# Nanobody mutations against Marinomonas cytochrome b562

The target was cytochrome b562 from an unclassified Marinomonas.

Target sequence: MKRFFATCVCLISTTAFAQGSCEETNLYQYMEDLKTELKSFSFEVKKGDLAQAGTRIDLMKSLLSQSRDEEPFLFREKGLEGEELTLRQSQYQKGIDRLIGQFEKIESAIEKNDAAQVKALLSDVGKSRKKGHRAFNGDC

Starting nanobody, numbered sequentially along the chain: DVQLVESGGGLVQPGGSLRLSCAASESILSRDLMAWYRQGPGEQRELVAVIIGPDPTFYADSVKGRFTISRDNAKNMVYLLMSNLRPEDTAVYYCNRRSNQPWGQGTQVTVSS

Here is the predicted structure of the unmutated complex.
Amino acid sequence: MKRFFATCVCLISTTAFAQGSCEETNLYQYMEDLKTELKSFSFEVKKGDLAQAGTRIDLMKSLLSQSRDEEPFLFREKGLEGEELTLRQSQYQKGIDRLIGQFEKIESAIEKNDAAQVKALLSDVGKSRKKGHRAFNGDC
Amino acid sequence: DVQLVESGGGLVQPGGSLRLSCAASESILSRDLMAWYRQGPGEQRELVAVIIGPDPTFYADSVKGRFTISRDNAKNMVYLLMSNLRPEDTAVYYCNRRSNQPWGQGTQVTVSS
């Protein structure tokens, strides 16, 4: 009874027919904040300031963890429901978990002062973000 | 940009408590990330706690279980409740919306017998 009620809220809610824009979502804001941090991180790595870059890792992981619990706007825009929504949400969450794991590897490489590995792992983060934006972000 | 002003620091004995406040000059967005940082003497600034929306999302291992971040959007305030304070918690504490904004003056916390 109570769970069925909550499920209704999370899907349809209420069947509101038009819901804000992509830019009004929590996920959009978290990804913009992540992008800002990552730009600064990349600049600091390029300058060789791994210590300053390293101070950003936990903040970026927090943004990713919060993003993991959001539903991409694209899923609502496409009207995904039921098993298809569940599958696409799981694929999204696995993509987020991959990014978190990549930042954990970067954090370890910073602790070892291994600038070459930090740069290589940062390139992998870039590839993962591009793939995730294509798969889940649409035109947002 | 929103101006953030830290307050509530002071001298406290080990085991004591303090509540730090971060006052915003404008309305805080309900989804904004807010964070507390600290910098001890001769140390690099470290992230202490993060809140995103209503949810605390990070505590440094050294403070976990002793510090609590919270916010009151109606008052445009973010708080750090610090309990069971230790000498190693001595630092200037700063709040910030993102780590690359200008830093305020901070508020000094000194834990000493």

All structures here were computed rather than measured, so every effect on binding is a prediction.

## Phe58Val and Asn100Lys

The binder's Phe58 (CDR2) rested against target Asp58, and its Asn100 (CDR3) grazed target Thr36, Glu37, Ser40 and Arg56. The mutant ranked far lower than the starting design. It could not be placed reliably on the target, and neither mutation could be singled out.

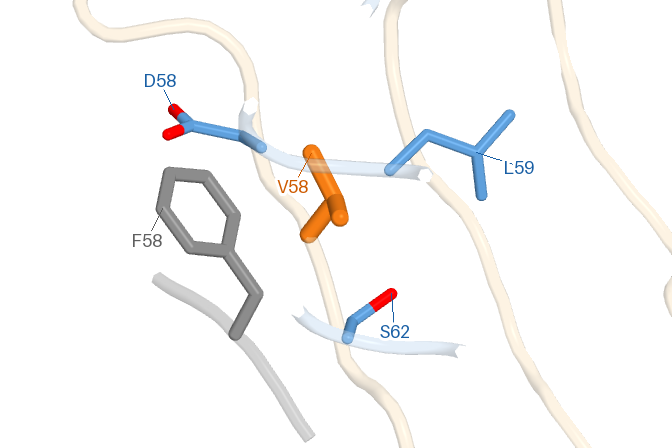
Phe58Val near target Asp58, Leu59 and Ser62, with the old side chain gray, the new one orange and target residues blue. Throughout, dashed lines are the polar contacts of just the one model drawn; the text follows the consensus of the predictions, so the two can differ.

## Asp55Lys and Asn100Asp

Binder Asp55 (CDR2) hydrogen-bonded to target Gln66, while Asn100 made only glancing contacts. Predicted affinity increased greatly, making this the best design so far. Lys55 just brushed target Gln66 and Asp69, while Asp100 and binder Arg98 both settled against target Thr36. Lysine may suit the acidic Asp69, and aspartate the basic Arg56, but the credit could not be divided.

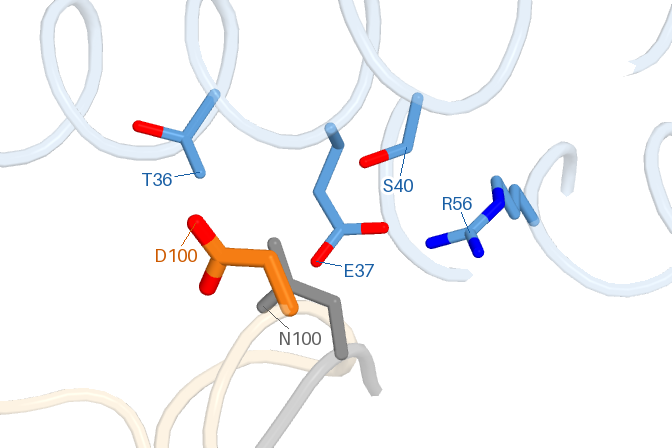
Asn100Asp with target Thr36, Glu37, Ser40 and Arg56.

## Pro56Thr and Arg98Gly

In the binder, Pro56 (CDR2) had no consistent target contact, whereas Arg98 (CDR3) lay against target Asp33 and Thr36 and formed a salt bridge with that aspartate. The pair was predicted to bind far worse. No dependable pose emerged to show which mutation mattered.

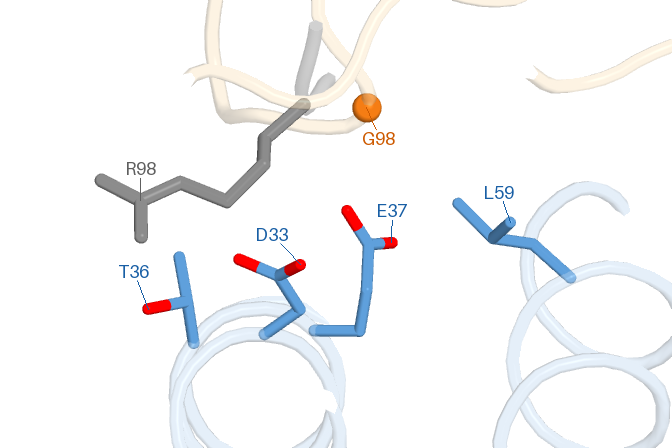
Arg98Gly with target Asp33, Thr36, Glu37 and Leu59.

## Pro56Thr

Binder Pro56, with no lasting hold on the target, was now replaced alone. This mutant ranked far lower. The pose shifted: Thr56 met target Tyr30, and binder Leu33 and Phe58 gained contacts, but binder Ile52 lost target Leu63 and Gln66, and binder Arg31 left target Asn26. Proline's rigid backbone probably held CDR2 in a useful shape.

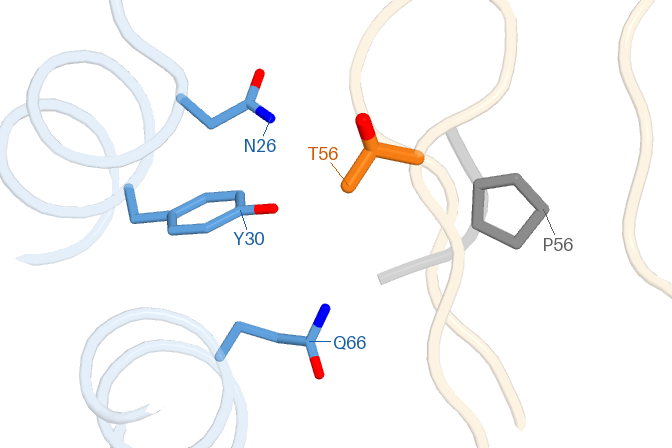
Pro56Thr with target Asn26, Tyr30 and Gln66, the old binder laid onto the new pose.

## Pro54Arg and Phe58Val

Binder Pro54 (CDR2) made no regular contact, and Phe58 leaned on target Asp58. Predicted affinity fell steeply. The model found no convincing complex, leaving the loss of a loop proline and the loss of the aromatic ring both suspect.

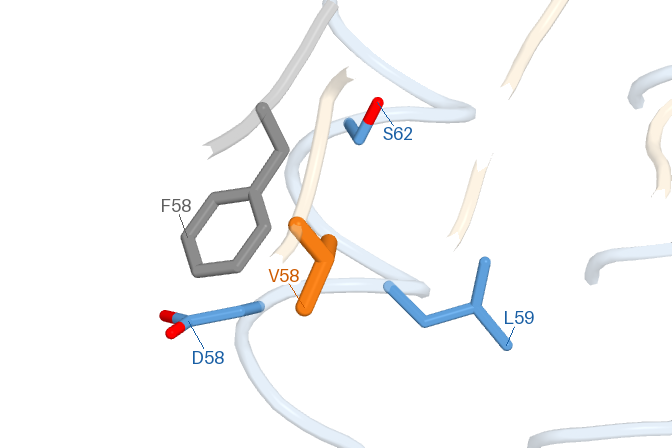
Phe58Val with target Asp58, Leu59 and Ser62.

## Phe58Val

Only the binder ring lying against target Asp58 was changed here. The mutant was predicted to bind far worse and had no reliable pose. Valine may be too short to replace that broad surface. This mutation alone could have accounted for the poor ranking of both earlier pairs containing it.

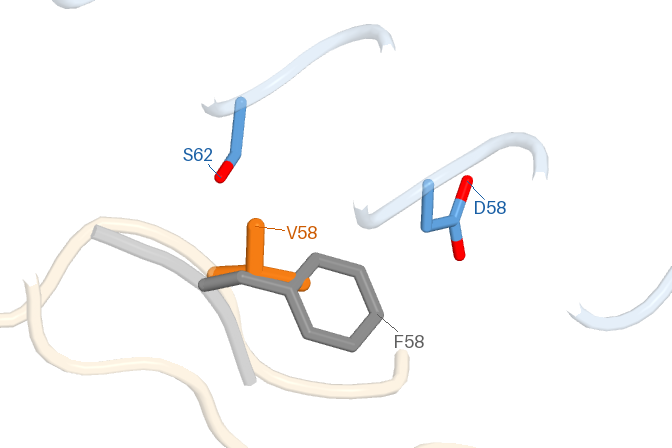
Phe58Val beside target Asp58 and Ser62.

## Pro56Thr and Phe58Val

These mutations combined changes at binder Pro56, which lacked a stable contact, and Phe58, which touched target Asp58. The combination ranked far below the best design so far. Its placement was uncertain, and neither mutation appeared to offset the other.

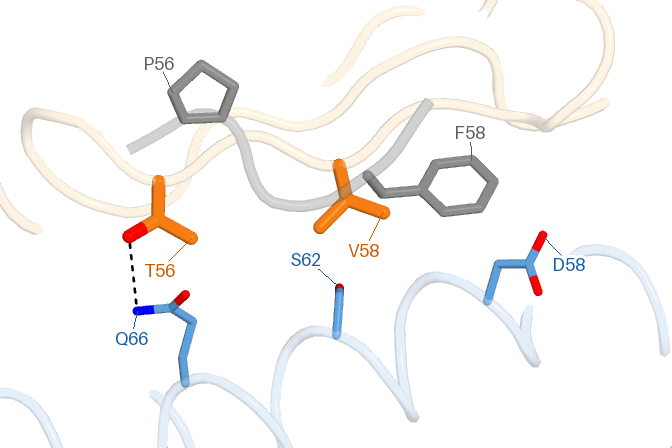
Phe58Val and Pro56Thr with target Asp58, Ser62 and Gln66.

## Arg98Gly

Binder Arg98, salt-bridged to target Asp33 and touching Thr36, was mutated on its own. The mutant was predicted to bind better and became the best design so far, retaining Lys55 and Asp100.

Gly98 only skimmed target Glu37 and Leu59, but binder Asp100 gained a hydrogen bond to target Ser40 and a salt bridge with target Arg56. Binder Ser99 traded its hydrogen bond to that arginine for packing, and binder Arg31 lost a hydrogen bond to the backbone of target Glu24. Glycine's small size and flexibility may have let CDR3 seat more closely. The earlier drop with Pro56Thr and Arg98Gly therefore probably came from replacing the proline.

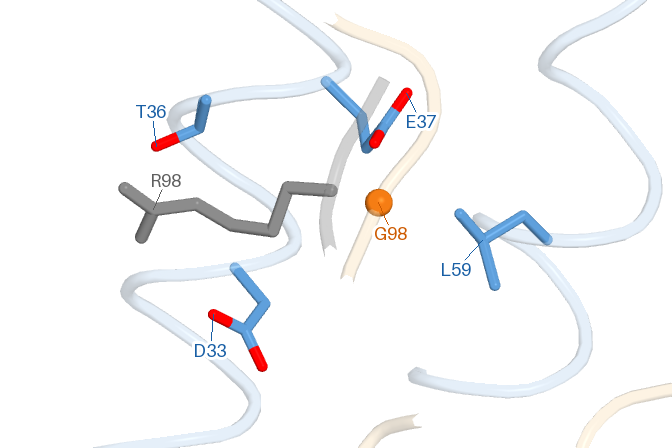
Arg98Gly with target Asp33, Thr36, Glu37 and Leu59.

## Thr57Ser

Binder Thr57 (CDR2) hydrogen-bonded to target Ser62 and pressed against Gln66. With serine, predicted affinity decreased. Ser57 scarcely reached either residue, and binder Ser99 lost its packing against target Arg56. Threonine's methyl group likely supplied packing and oriented the hydroxyl.

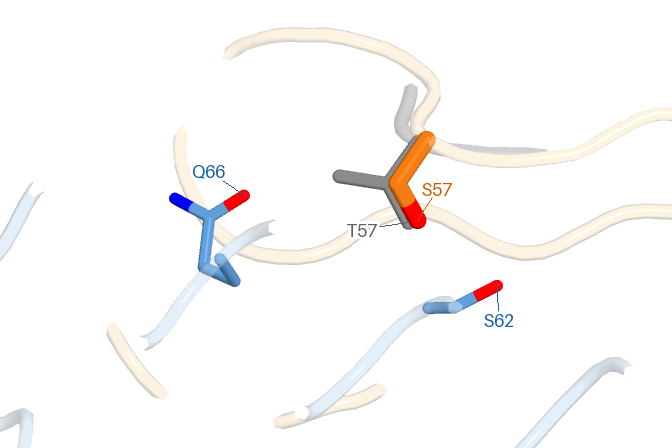
Thr57Ser with target Ser62 and Gln66.

## Leu33Thr

Binder Leu33 (CDR1) nestled against target Leu59 and Leu63. Its replacement ranked far lower. Thr33 hydrogen-bonded to target Asp33 instead, and CDR3 contacts rearranged, costing binder Asp100 its salt bridge with target Arg56. The new polar contact apparently could not make up for uncovering the hydrophobic leucines.

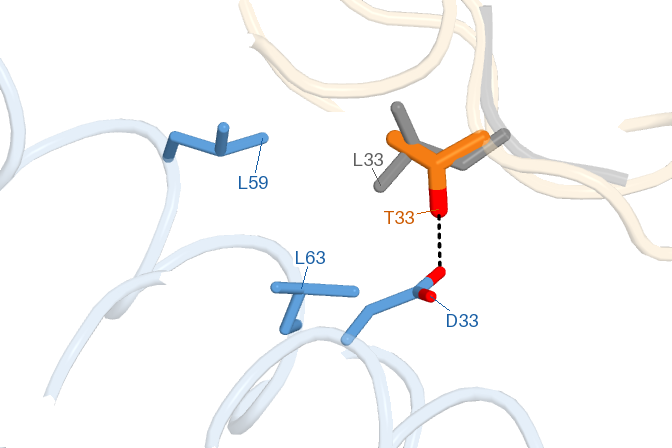
Leu33Thr with target Asp33, Leu59 and Leu63.

## Phe58Asn and Ser99His

Binder Phe58 contacted target Asp58, while Ser99 (CDR3) hydrogen-bonded to target Glu37 through both backbone and side chain and touched target Arg56. The double mutant was predicted to bind worse. Asn58 hardly met target Asp58 and Ser62, and binder Thr57 lost its hydrogen bond to Ser62. His99 kept the Glu37 bonds, packed against target Glu37, Arg56 and Leu59, and hydrogen-bonded to the backbone of target Thr55. Histidine may have partly offset a loss at position 58, though neither mutation was tested alone.

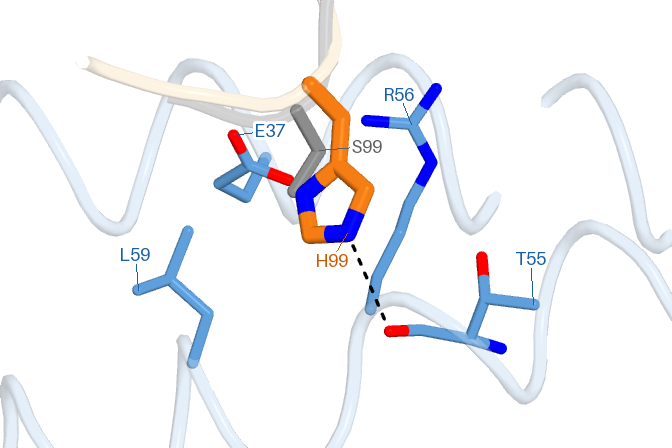
Ser99His with target Glu37, Thr55, Arg56 and Leu59.

## Ile52Val and Asp100Ala

Binder Ile52 (CDR2) sat against target Tyr30, Leu63 and Gln66. Asp100 bonded to target Ser40 and Arg56, despite lying close to the like-charged Glu37. Predicted affinity dropped sharply. Val52 kept isoleucine's partners and added target Ser62, whereas Ala100 merely brushed target Thr36. Losing the carboxylate seemed the likelier cause, but the mutations were not separated.

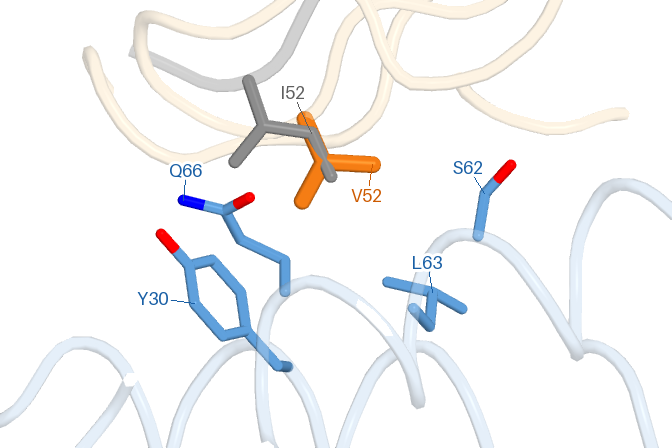
Ile52Val with target Tyr30, Ser62, Leu63 and Gln66.

## Leu33Asp and Ser99Lys

Binder Leu33 covered target Leu59 and Leu63, and Ser99 engaged target Glu37 and Arg56. This mutant ranked far lower, with no trustworthy pose. A carboxylate would be poorly suited to the leucines, and lysine might be repelled by the arginine, so either could have contributed.

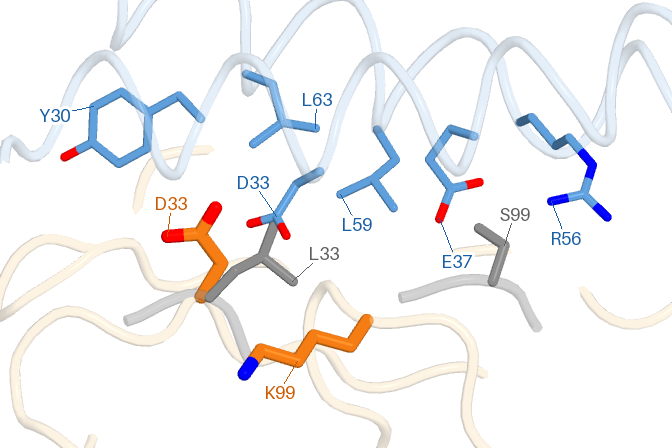
Ser99Lys and Leu33Asp with target Tyr30, Asp33, Glu37, Arg56, Leu59 and Leu63, the mutant laid onto the earlier design's pose.

## Phe58Leu and Ser99Lys

The binder residues replaced were Phe58, against target Asp58, and Ser99, beside target Glu37 and Arg56. Binding was predicted to be far worse. As with the other Lys99 mutant, no reliable complex was found, although lysine's own effect remained unknown.

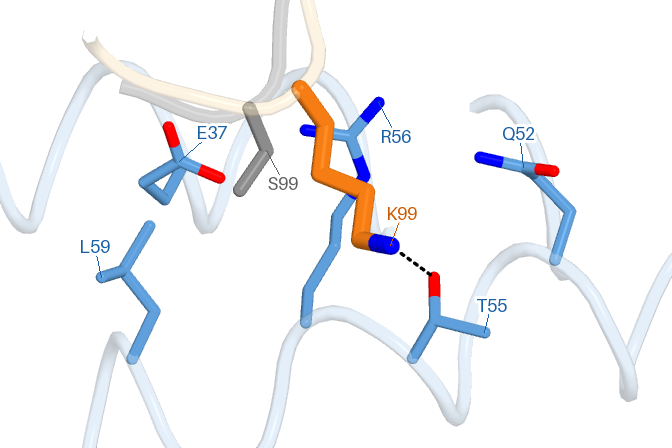
Ser99Lys with target Glu37, Gln52, Thr55, Arg56 and Leu59.

## Phe58Leu

Here leucine alone replaced the binder ring that met target Asp58. Predicted affinity decreased greatly. Leu58 still touched Asp58 and also reached target Ser62, so the contacts did not explain the drop. Together with valine, it suggested that the ring's shape mattered beyond hydrophobicity.

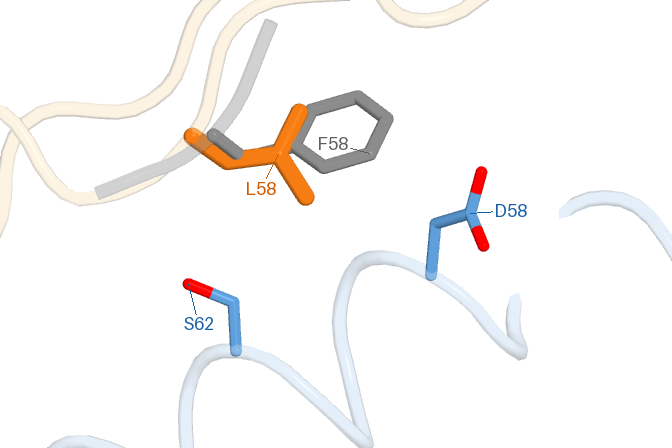
Phe58Leu with target Asp58 and Ser62.

## Leu33Tyr and Asp100Glu

Binder Leu33 fitted against target Leu59 and Leu63, and Asp100 linked target Ser40 and Arg56. The mutant ranked far lower and could not be positioned with confidence. Tyrosine may have crowded the leucines, or the longer glutamate may have misplaced its charge.

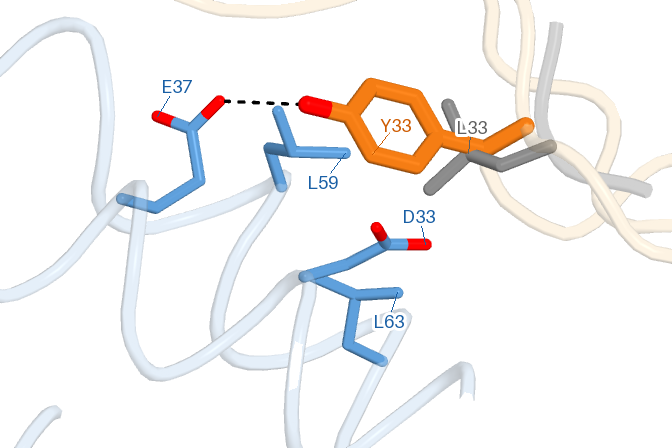
Leu33Tyr with target Asp33, Glu37, Leu59 and Leu63.

## The best design overall

The best design carried Asp55Lys, Arg98Gly and Asn100Asp. It was predicted to bind far better than the starting nanobody, with a confidently modeled interface.

Final sequence: DVQLVESGGGLVQPGGSLRLSCAASESILSRDLMAWYRQGPGEQRELVAVIIGPKPTFYADSVKGRFTISRDNAKNMVYLLMSNLRPEDTAVYYCNRGSDQPWGQGTQVTVSS

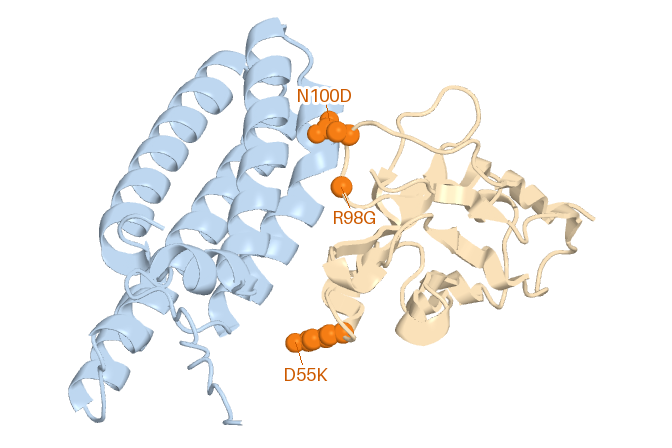
The whole final complex, with the target pale blue, the binder pale orange and side chains differing from the start as orange spheres.

## What this target wants from a binder

The predictions favor hydrophobic cover for the target's helical patch around Leu59 and Leu63, supplied by binder Leu33, Val50, Ile52 and framework Leu47. Beside it, they favor phenylalanine at binder position 58 against target Asp58, threonine at 57 for target Ser62 and Gln66, and proline at 56, probably for loop shape.

On the polar side, they favor a hydrogen-bonding residue such as binder Ser99 for target Glu37, and a short acidic side chain at 100 for target Ser40 and Arg56. Glycine at 98 seems to help that arrangement, while binder Arg31 pairs with target Asp33. Lys55 belonged to the best design, but its separate value is unknown.

The predictions argue against threonine at binder position 33 or 56, serine at 57, and valine or leucine at 58. Lysine at 99, aspartate or tyrosine at 33, and alanine, glutamate or lysine at 100 also look unpromising, though each appeared only alongside another mutation.